An arginine on a helix of uL29, a protein of the bacterial large ribosomal subunit, lies amid the site studied here, with other basic side chains and a histidine on one side and a largely uncharged surface on the other. The binder is an antibody Fv. Every structure and every effect on binding described here comes from computation, not from measurement.

Target: MKEIKDLNLKELKKLNDLDEKALKAELSTSAKNLYVLSMKKEVGELKQTHLIKALRRYIAQVKTVANSKGLNIG

Starting design: VH: EVQLVESGGGLVQPGGSLRLSCAASGFTLSDYAIHWVRQAPGKGLEWVAEFVQYLDAAYYADSVKGRFTISADTSKNTAYLQMNSLRAEDTAVYYCAREDDDDDSSGDYFFFAYWGQGTLVTVSS VL: DIQMTQSPSSLSASVGDRVTITCRASQSVASVLAWYQQKPGKAPKLLIYSASSLQSGVPSRFSGSRSGTDFTLTISSLQPEDFATYYCQQNLFPPLTFGQGTKVEIK

Predicted structure:
Amino acid sequence: MKEIKDLNLKELKKLNDLDEKALKAELSTSAKNLYVLSMKKEVGELKQTHLIKALRRYIAQVKTVANSKGLNIG
Amino acid sequence: EVQLVESGGGLVQPGGSLRLSCAASGFTLSDYAIHWVRQAPGKGLEWVAEFVQYLDAAYYADSVKGRFTISADTSKNTAYLQMNSLRAEDTAVYYCAREDDDDDSSGDYFFFAYWGQGTLVTVSS
Amino acid sequence: DIQMTQSPSSLSASVGDRVTITCRASQSVASVLAWYQQKPGKAPKLLIYSASSLQSGVPSRFSGSRSGTDFTLTISSLQPEDFATYYCQQNLFPPLTFGQGTKVEIK
């Protein structure tokens, strides 16, 4: 995973169309990607450190959309 | 010391073009999202555009989409706003701002702590 | 797009008064909301981030709070230097929209 486009981040309109299962998948995938990038940063192997910020915002977006739907996804 | 300095404002006729610059110092431009925010005389703040260099992506307000283009020159640590097909309603002070996050370990919050002083664009016959 | 509805549009208050400005988001933005102060001829200045966190160097008379989609900026004892226009901004979902502003006049 080398570029932000490889993360397949979805816009708000698309996130609003996702069901509970799909939102859980987005959160799980994004959290795993964030963990991997955080480990690469710690060992000095991450060239695209900005990806961490993008994933943090996306995770917050996914959680916020889920809460607005009354869902508890994590 | 983090600083942002806008330049390139001026008087231009409707239908004309102008390029604004946002020169960054004290940080690497490509590590941050840079935003343009404008304020028409006597009016409120209006978000115009976001350039996320690390996404190779730009986002625009509907009011400027198709007419304005963000770019950056990393060798000069400078972002640009190319404004084409200018209209009278584009008259405003244009600010650039850096999107920051909380510097605690959570890193979950985003805000504009650093703004330039603004550059005035006047679109008038 | 997320609309930020700010109220009041303006207010007059005396030095020492408690001032409250509200901002409502058209949908949840969690706590990803900032408050800015702007004086004439100057760039906006960050006061509050994350709905309630005070920016370094900002006087403690400023505070922010959240209840669902409703956000509040409070000035506990208004000072002459607080004469300014105040804006909220949601920072979670592009476009990162601002409230229309609240002009605070000292009277």

Numbering runs sequentially along each chain rather than by an antibody scheme. Binder residues are marked VH or VL, and unmarked ones belong to the target. At the start, VH E50, E99 and F110 meet that arginine, R57, while VL L92 and F93 lie on the surface around Q61 and T64. Each mutant is compared with the template, the best design so far.

## Mutant 1

VH Y32 grazes K53, and VL L96 grazes R57. What does adding charge with VH Y32→E + VL L96→R do?

The modelled interface deteriorates, and no reliable pose emerges. Repulsion between the new arginine and R57 is plausible, though either replacement could be responsible.

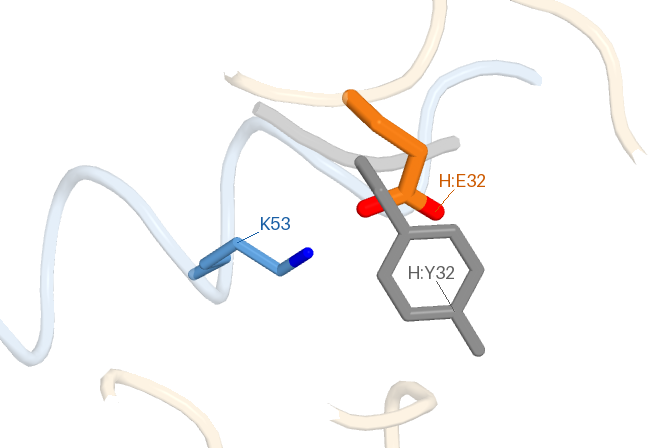
VH Y32→E near K53, with the old side chain gray, the new one orange and the target blue. The close-ups each come from a single predicted structure, whose polar contacts are dashed; the text counts only contacts that most of the models share.

## Mutant 2

VL P94, in CDR-L3, brushes R57 and Q61. How does VL P94→T fare?

The calculation sees little difference, and the template stays. The threonine makes no lasting contact, and the salt bridge from VH E50 to R57 disappears, suggesting that this bridge is dispensable.

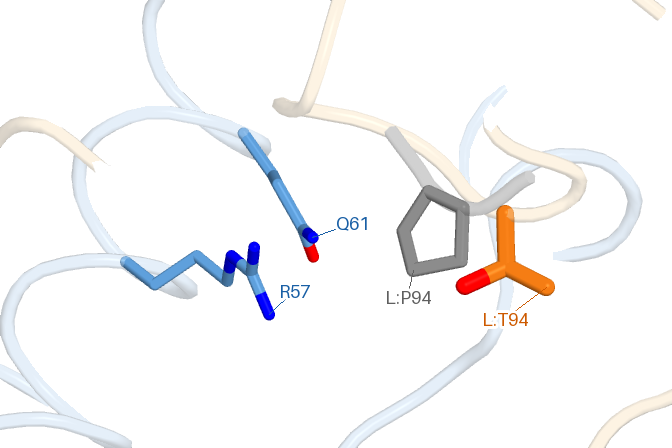
VL P94→T beside R57 and Q61.

## Mutant 3

VL V32, in CDR-L1, has no stable hold on the target, and VL P94 only skims R57 and Q61. What follows from VL V32→Y + VL P94→R?

The mutant is predicted to bind much more tightly and becomes the template. The tyrosine rests on A60 and VH L55 reaches H50, while VH E50 loses its salt bridge. An aromatic ring may cover the space over the small alanine better than valine can. VL R94 puts a positive charge near R57, so its contacts offer no explanation for the gain.

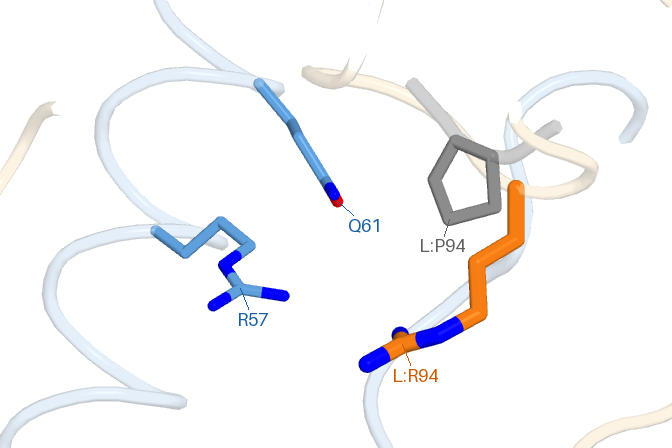
VL P94→R beside R57 and Q61.

## Mutant 4

VH Y54 leans on H50, and VL F93 spans L12, Q61, T64 and V65. Can VH Y54→Q + VL F93→I stand in for these rings?

The calculation strongly disfavors the pair. The glutamine hydrogen-bonds with Q48, T49 and H50, but the isoleucine reaches only L12. VL I2 also leaves L12, and VL Q27 loses a hydrogen bond to N16. The lost VL contacts probably outweigh the new polar ones.

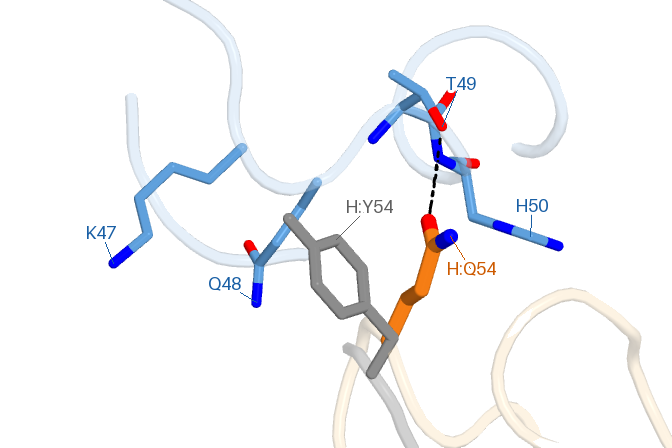
VH Y54→Q with K47, Q48, T49 and H50.

## Mutant 5

VH D108, in CDR-H3, makes only glancing contact with R56. What happens when VH D108→Y trades its charge for a ring?

The modelled interface improves, and the tyrosine is carried forward. It lies against K53 and R56, while VH D103 gains a salt bridge to R56. Lysine and arginine have long hydrocarbon stems, so a ring can plausibly cover them and leave their charged tips to neighboring acids.

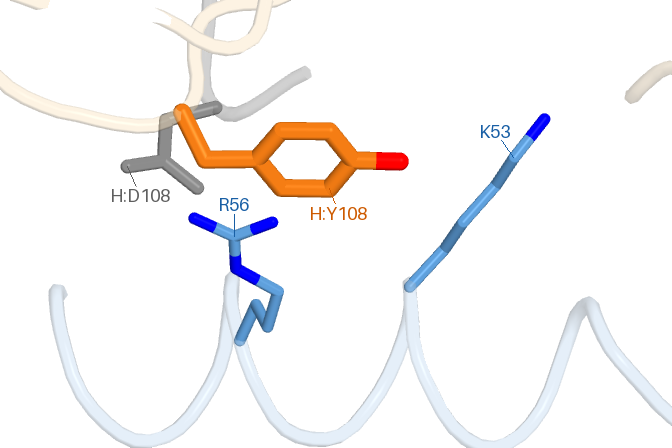
VH D108→Y with K53 and R56.

## Mutant 6

VH F110 rests against R57, and VL R94 holds a like charge nearby. Is VH F110→M + VL R94→I expected to help?

It is expected to hurt badly. The methionine scarcely reaches R57, and the isoleucine finds no steady partner. VH L55 leaves H50, and the bridge from VH D103 to R56 breaks. A flat ring may suit the arginine better than a flexible chain, though VL R94 may also contribute in ways its contacts do not show.

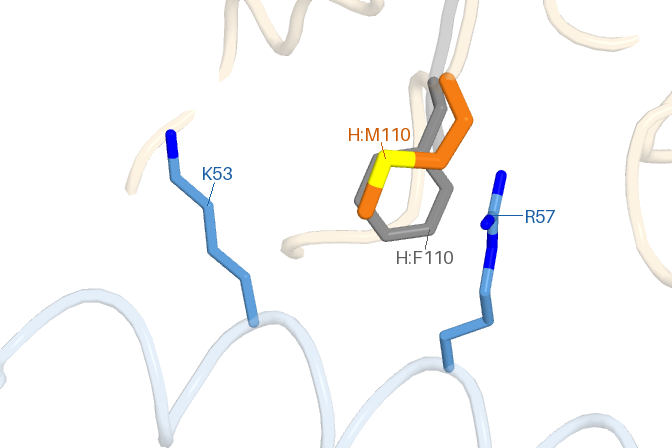
VH F110→M with K53 and R57.

## Mutant 7

VH S30 brushes H50. VL L92 covers A60, Q61 and T64, and its backbone hydrogen-bonds to Q61. Where does VH S30→N + VL L92→V lead?

Predicted binding is much weaker. Backbone hydrogen bonds appear from VH N30 to H50, VH D31 to K53 and VL N91 to R57, and VL S28 meets S68. The shorter valine, however, no longer reaches T64, which may matter more than those additions.

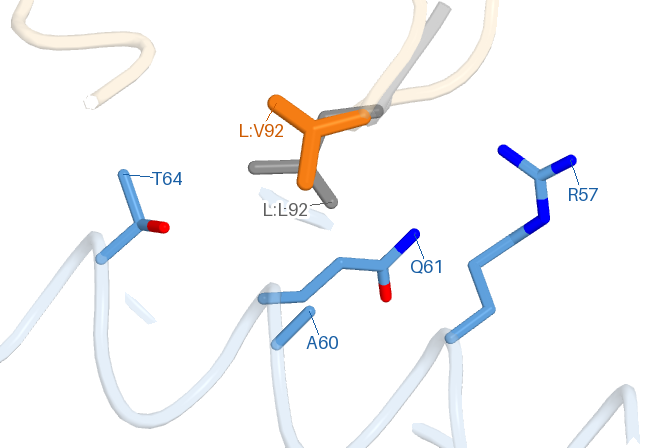
VL L92→V with R57, A60, Q61 and T64.

## Mutant 8

VH S30 is still at the edge of H50, and VL F93 lies across L12, Q61, T64 and V65. Is there room for VH S30→T + VL F93→W?

The modelled interface deteriorates sharply. The threonine's backbone bonds to H50, and the tryptophan gains L15 but gives up T64. As with isoleucine here, VL I2 and Q27 lose their contacts. The spot may fit phenylalanine closely, although neither alternative is tested alone.

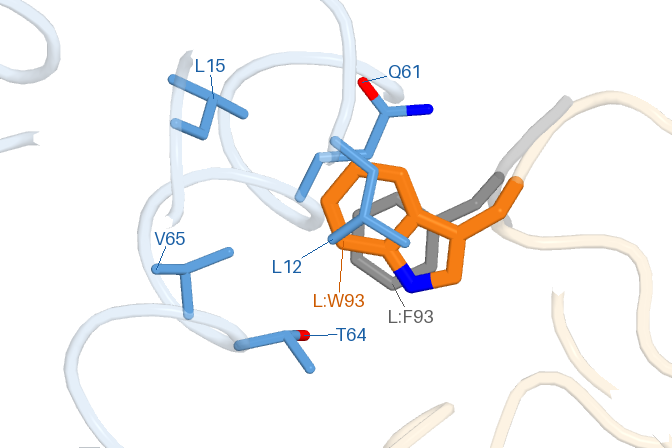
VL F93→W with L12, L15, Q61, T64 and V65.

## Mutant 9

VH D101 forms a salt bridge with K53, and VL R94 sits near R57. What if VH D101→N + VL R94→G removes both charges?

The pair is disfavored by the calculation. The asparagine only grazes K53, and the glycine has no stable contact. The broken bridge is a likely cost, but glycine could also loosen CDR-L3.

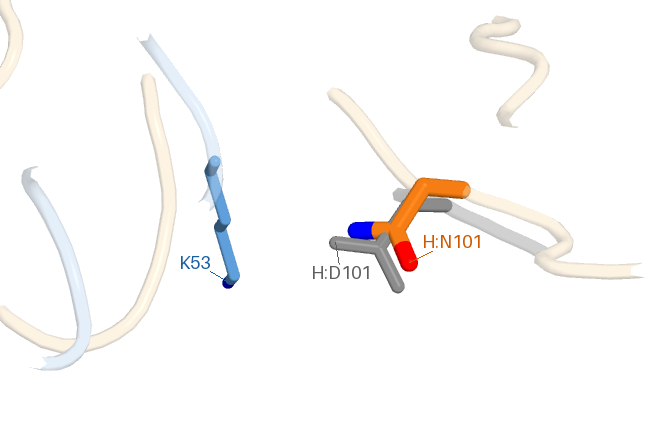
VH D101→N beside K53.

## Mutant 10

VL L92 lies over A60, Q61 and T64. Can a small polar residue serve there, as in VL L92→S?

The mutant is predicted to bind far more weakly, with no dependable pose. This lone replacement suggests that the patch needs leucine's nonpolar bulk, in line with the earlier valine.

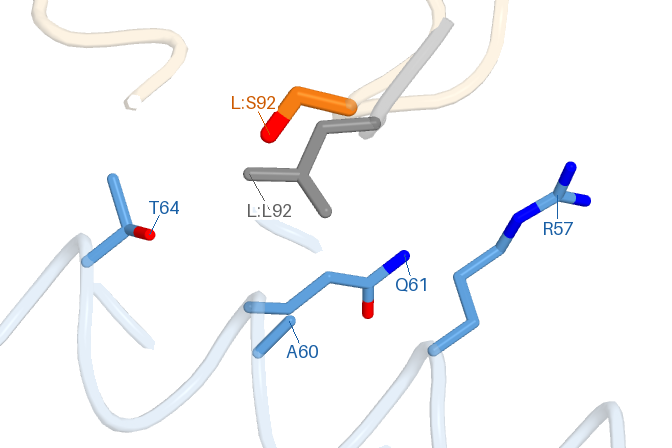
VL L92→S overlaid on the template's pose, with R57, A60, Q61 and T64.

## Mutant 11

VH I34, in CDR-H1, has no persistent target contact. Does VH I34→M matter?

The modelled interface is essentially unchanged, and the isoleucine is kept. Methionine also stays clear of the target, which probably explains the tolerance.

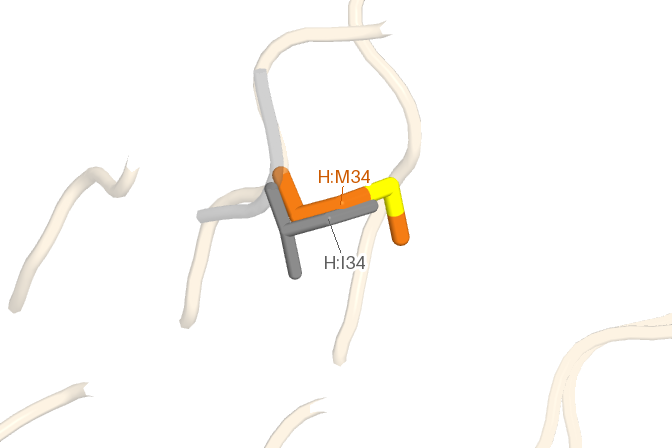
VH I34→M, with no target residue near enough to draw.

## Mutant 12

In CDR-H2, VH V52 touches H50. In the current template, VH Y54 lies on K47 and Q48 and hydrogen-bonds to their backbone. How does the more polar VH V52→T + VH Y54→E compare?

The calculation favors it, and both replacements enter the template. The threonine stays on H50. The glutamate lies against Q48 and H50, bonding to the backbone of T49 and H50, to the histidine side chain and, through its own backbone, to Q48. VL N91 gains a backbone bond to R57. A carboxylate probably suits the exposed backbone NH groups where this helix begins, though the threonine may share the credit.

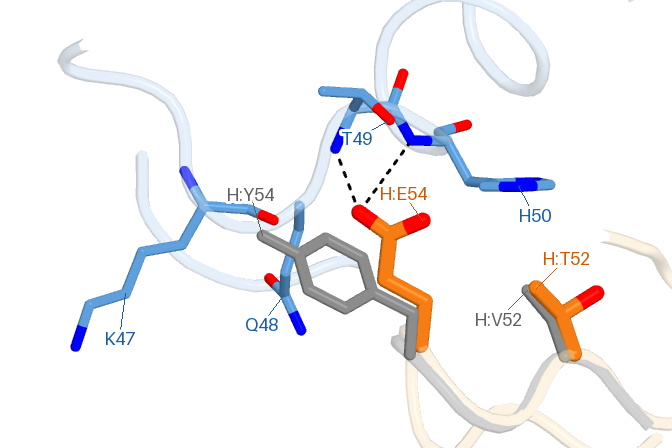
VH V52→T + VH Y54→E with K47, Q48, T49 and H50.

## Mutant 13

VH E99 pairs with R57, and VL Y32 rests on A60. What comes of the conservative VH E99→D + VL Y32→F?

This is expected to hurt binding. Both the salt bridge and the packing on A60 survive, so the contacts do not explain the decline.

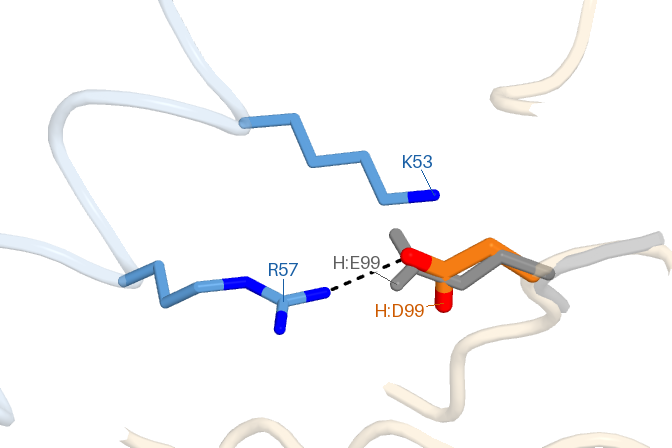
VH E99→D with K53 and R57.

## Mutant 14

VH E54 bonds with Q48, T49 and H50, while VH Y108 covers K53 and R56. What does restoring the starting residues with VH E54→Y + VH Y108→D do?

The modelled interface deteriorates. The tyrosine keeps only packing on H50, and the aspartate hardly meets R56. VH T52 leaves H50, VH L55 leaves Q48, and VH D103 loses its bridge to R56. This fits the earlier gains at both positions without separating their shares.

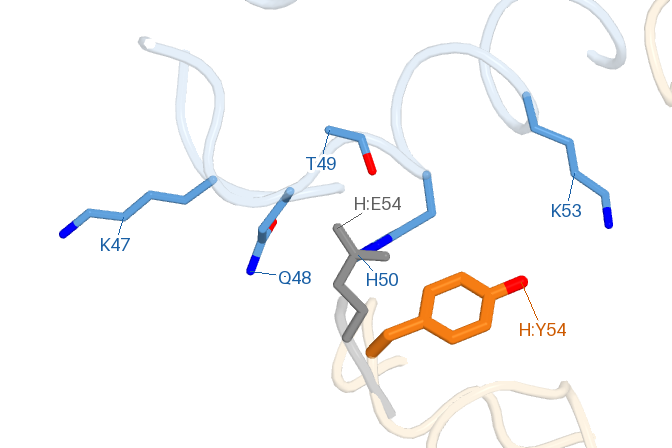
VH E54→Y with K47, Q48, T49, H50 and K53.

## Mutant 15

VH Y108 and F110 together lie against K53, R56 and R57. Can the small hydroxyl side chains of VH Y108→S + VH F110→T do that job?

Much weaker binding is predicted. The serine merely brushes K53 and R56, although the threonine touches R57 and hydrogen-bonds to it. One hydrogen bond seems a poor exchange for two broad rings.

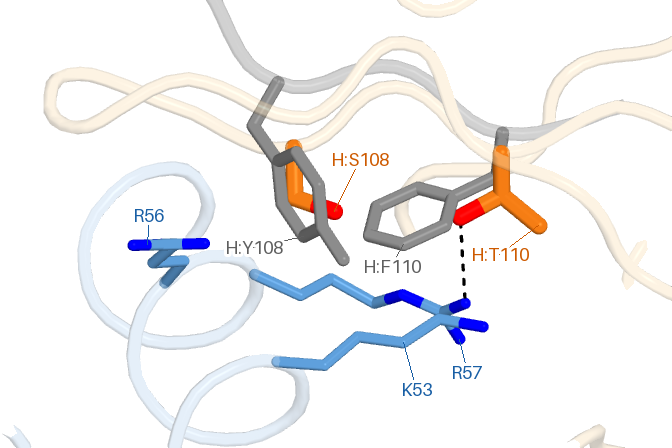
VH Y108→S + VH F110→T with K53, R56 and R57.

## Mutant 16

VH E50 now only skims R57. Is it free to change, as in VH E50→R?

The calculation strongly disfavors the replacement and yields no trustworthy pose. A long, positive side chain probably repels or crowds R57, so even a faint contact can restrict what a position accepts.

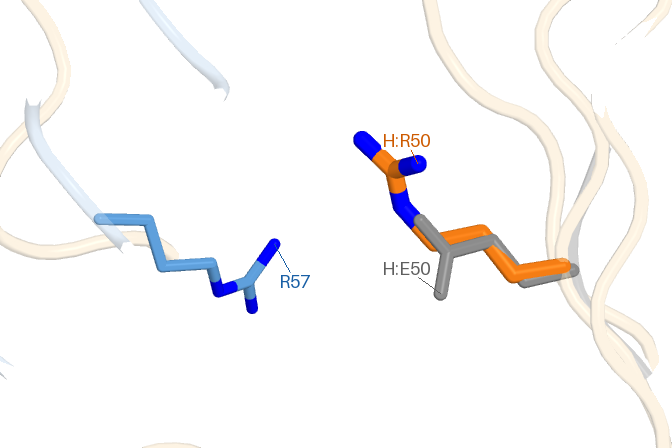
VH E50→R overlaid on the template's pose, beside R57.

## Mutant 17

VH L55 touches Q48, H50 and L51, and VH E99 bridges to R57. What is the effect of VH L55→F + VH E99→D?

The mutant is predicted to bind more weakly. The phenylalanine swaps Q48 for I4. The aspartate keeps R57 and adds a salt bridge and a backbone bond to K53, which VH D101 now also packs against. These gains leave the result unexplained, but both mutants with VH D99 decline, hinting that glutamate's length matters.

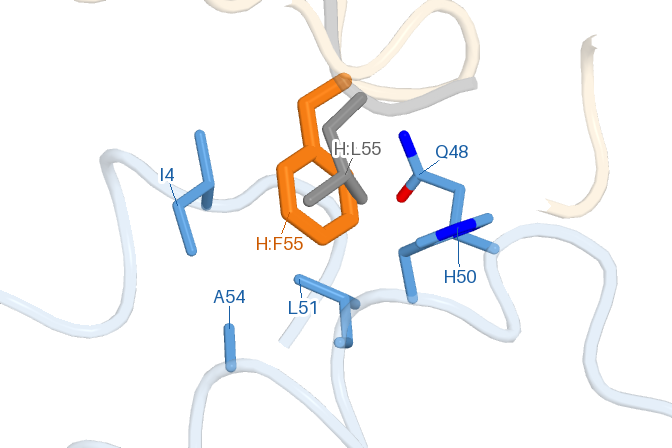
VH L55→F with I4, Q48, H50, L51 and A54.

## Mutant 18

VH E99 holds its salt bridge to R57, and VL A30 grazes T64. How does VH E99→L + VL A30→Q turn out?

The modelled interface deteriorates severely, and no pose is convincing. Leaving R57 without its acidic partner is the likeliest reason, though the larger glutamine could also interfere.

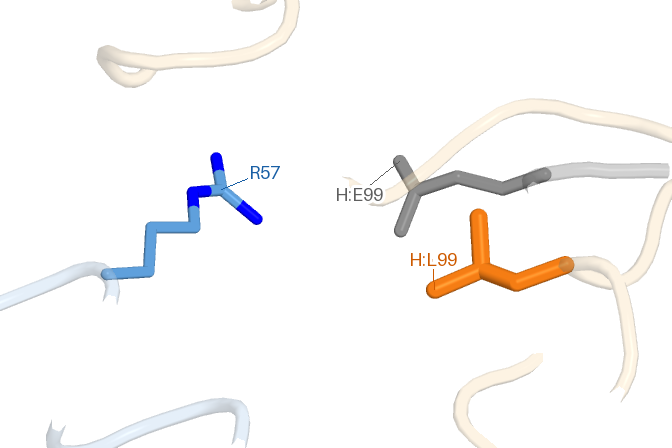
VH E99→L beside R57.

## What the predictions favor

The best design is mutant 12, which carries VH V52→T + VH Y54→E + VH D108→Y + VL V32→Y + VL P94→R. It is predicted to bind far more tightly than the start, with a confidently modelled interface.

Final design: VH: EVQLVESGGGLVQPGGSLRLSCAASGFTLSDYAIHWVRQAPGKGLEWVAEFTQELDAAYYADSVKGRFTISADTSKNTAYLQMNSLRAEDTAVYYCAREDDDDDSSGYYFFFAYWGQGTLVTVSS VL: DIQMTQSPSSLSASVGDRVTITCRASQSVASYLAWYQQKPGKAPKLLIYSASSLQSGVPSRFSGSRSGTDFTLTISSLQPEDFATYYCQQNLFRPLTFGQGTKVEIK

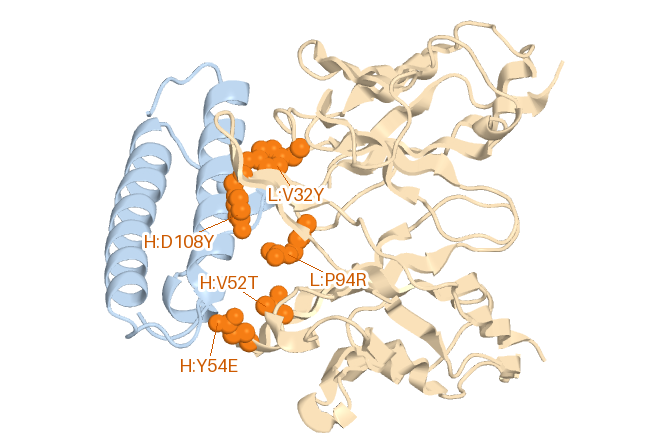
The final complex, with the target pale blue, the binder pale orange and side chains that differ from the start as orange spheres.

On K53, R56 and R57, the predictions favor acids and aromatic rings together. VH D101, D103 and E99 respectively pair with the charges, while VH Y108 and F110 cover the side chains. Around Q48 to H50, they favor the hydrogen-bonding VH E54, flanked by VH T52 and L55.

The uncharged surface calls for well-fitted bulk: leucine at VL 92 over A60, Q61 and T64, phenylalanine at VL 93 reaching L12 and V65, and tyrosine at VL 32 on A60. Single replacements directly support VH Y108 and VL L92, while the other preferences rest on pairs or on contacts alone.

The predictions argue against shrinking these packing residues, enlarging VL F93, shortening or neutralizing VH E99, and placing arginine at VH 50 or possibly VL 96. Positive charge near R57 is not always excluded, since the best design keeps VL R94, but extra hydrogen bonds do not appear to make up for lost packing.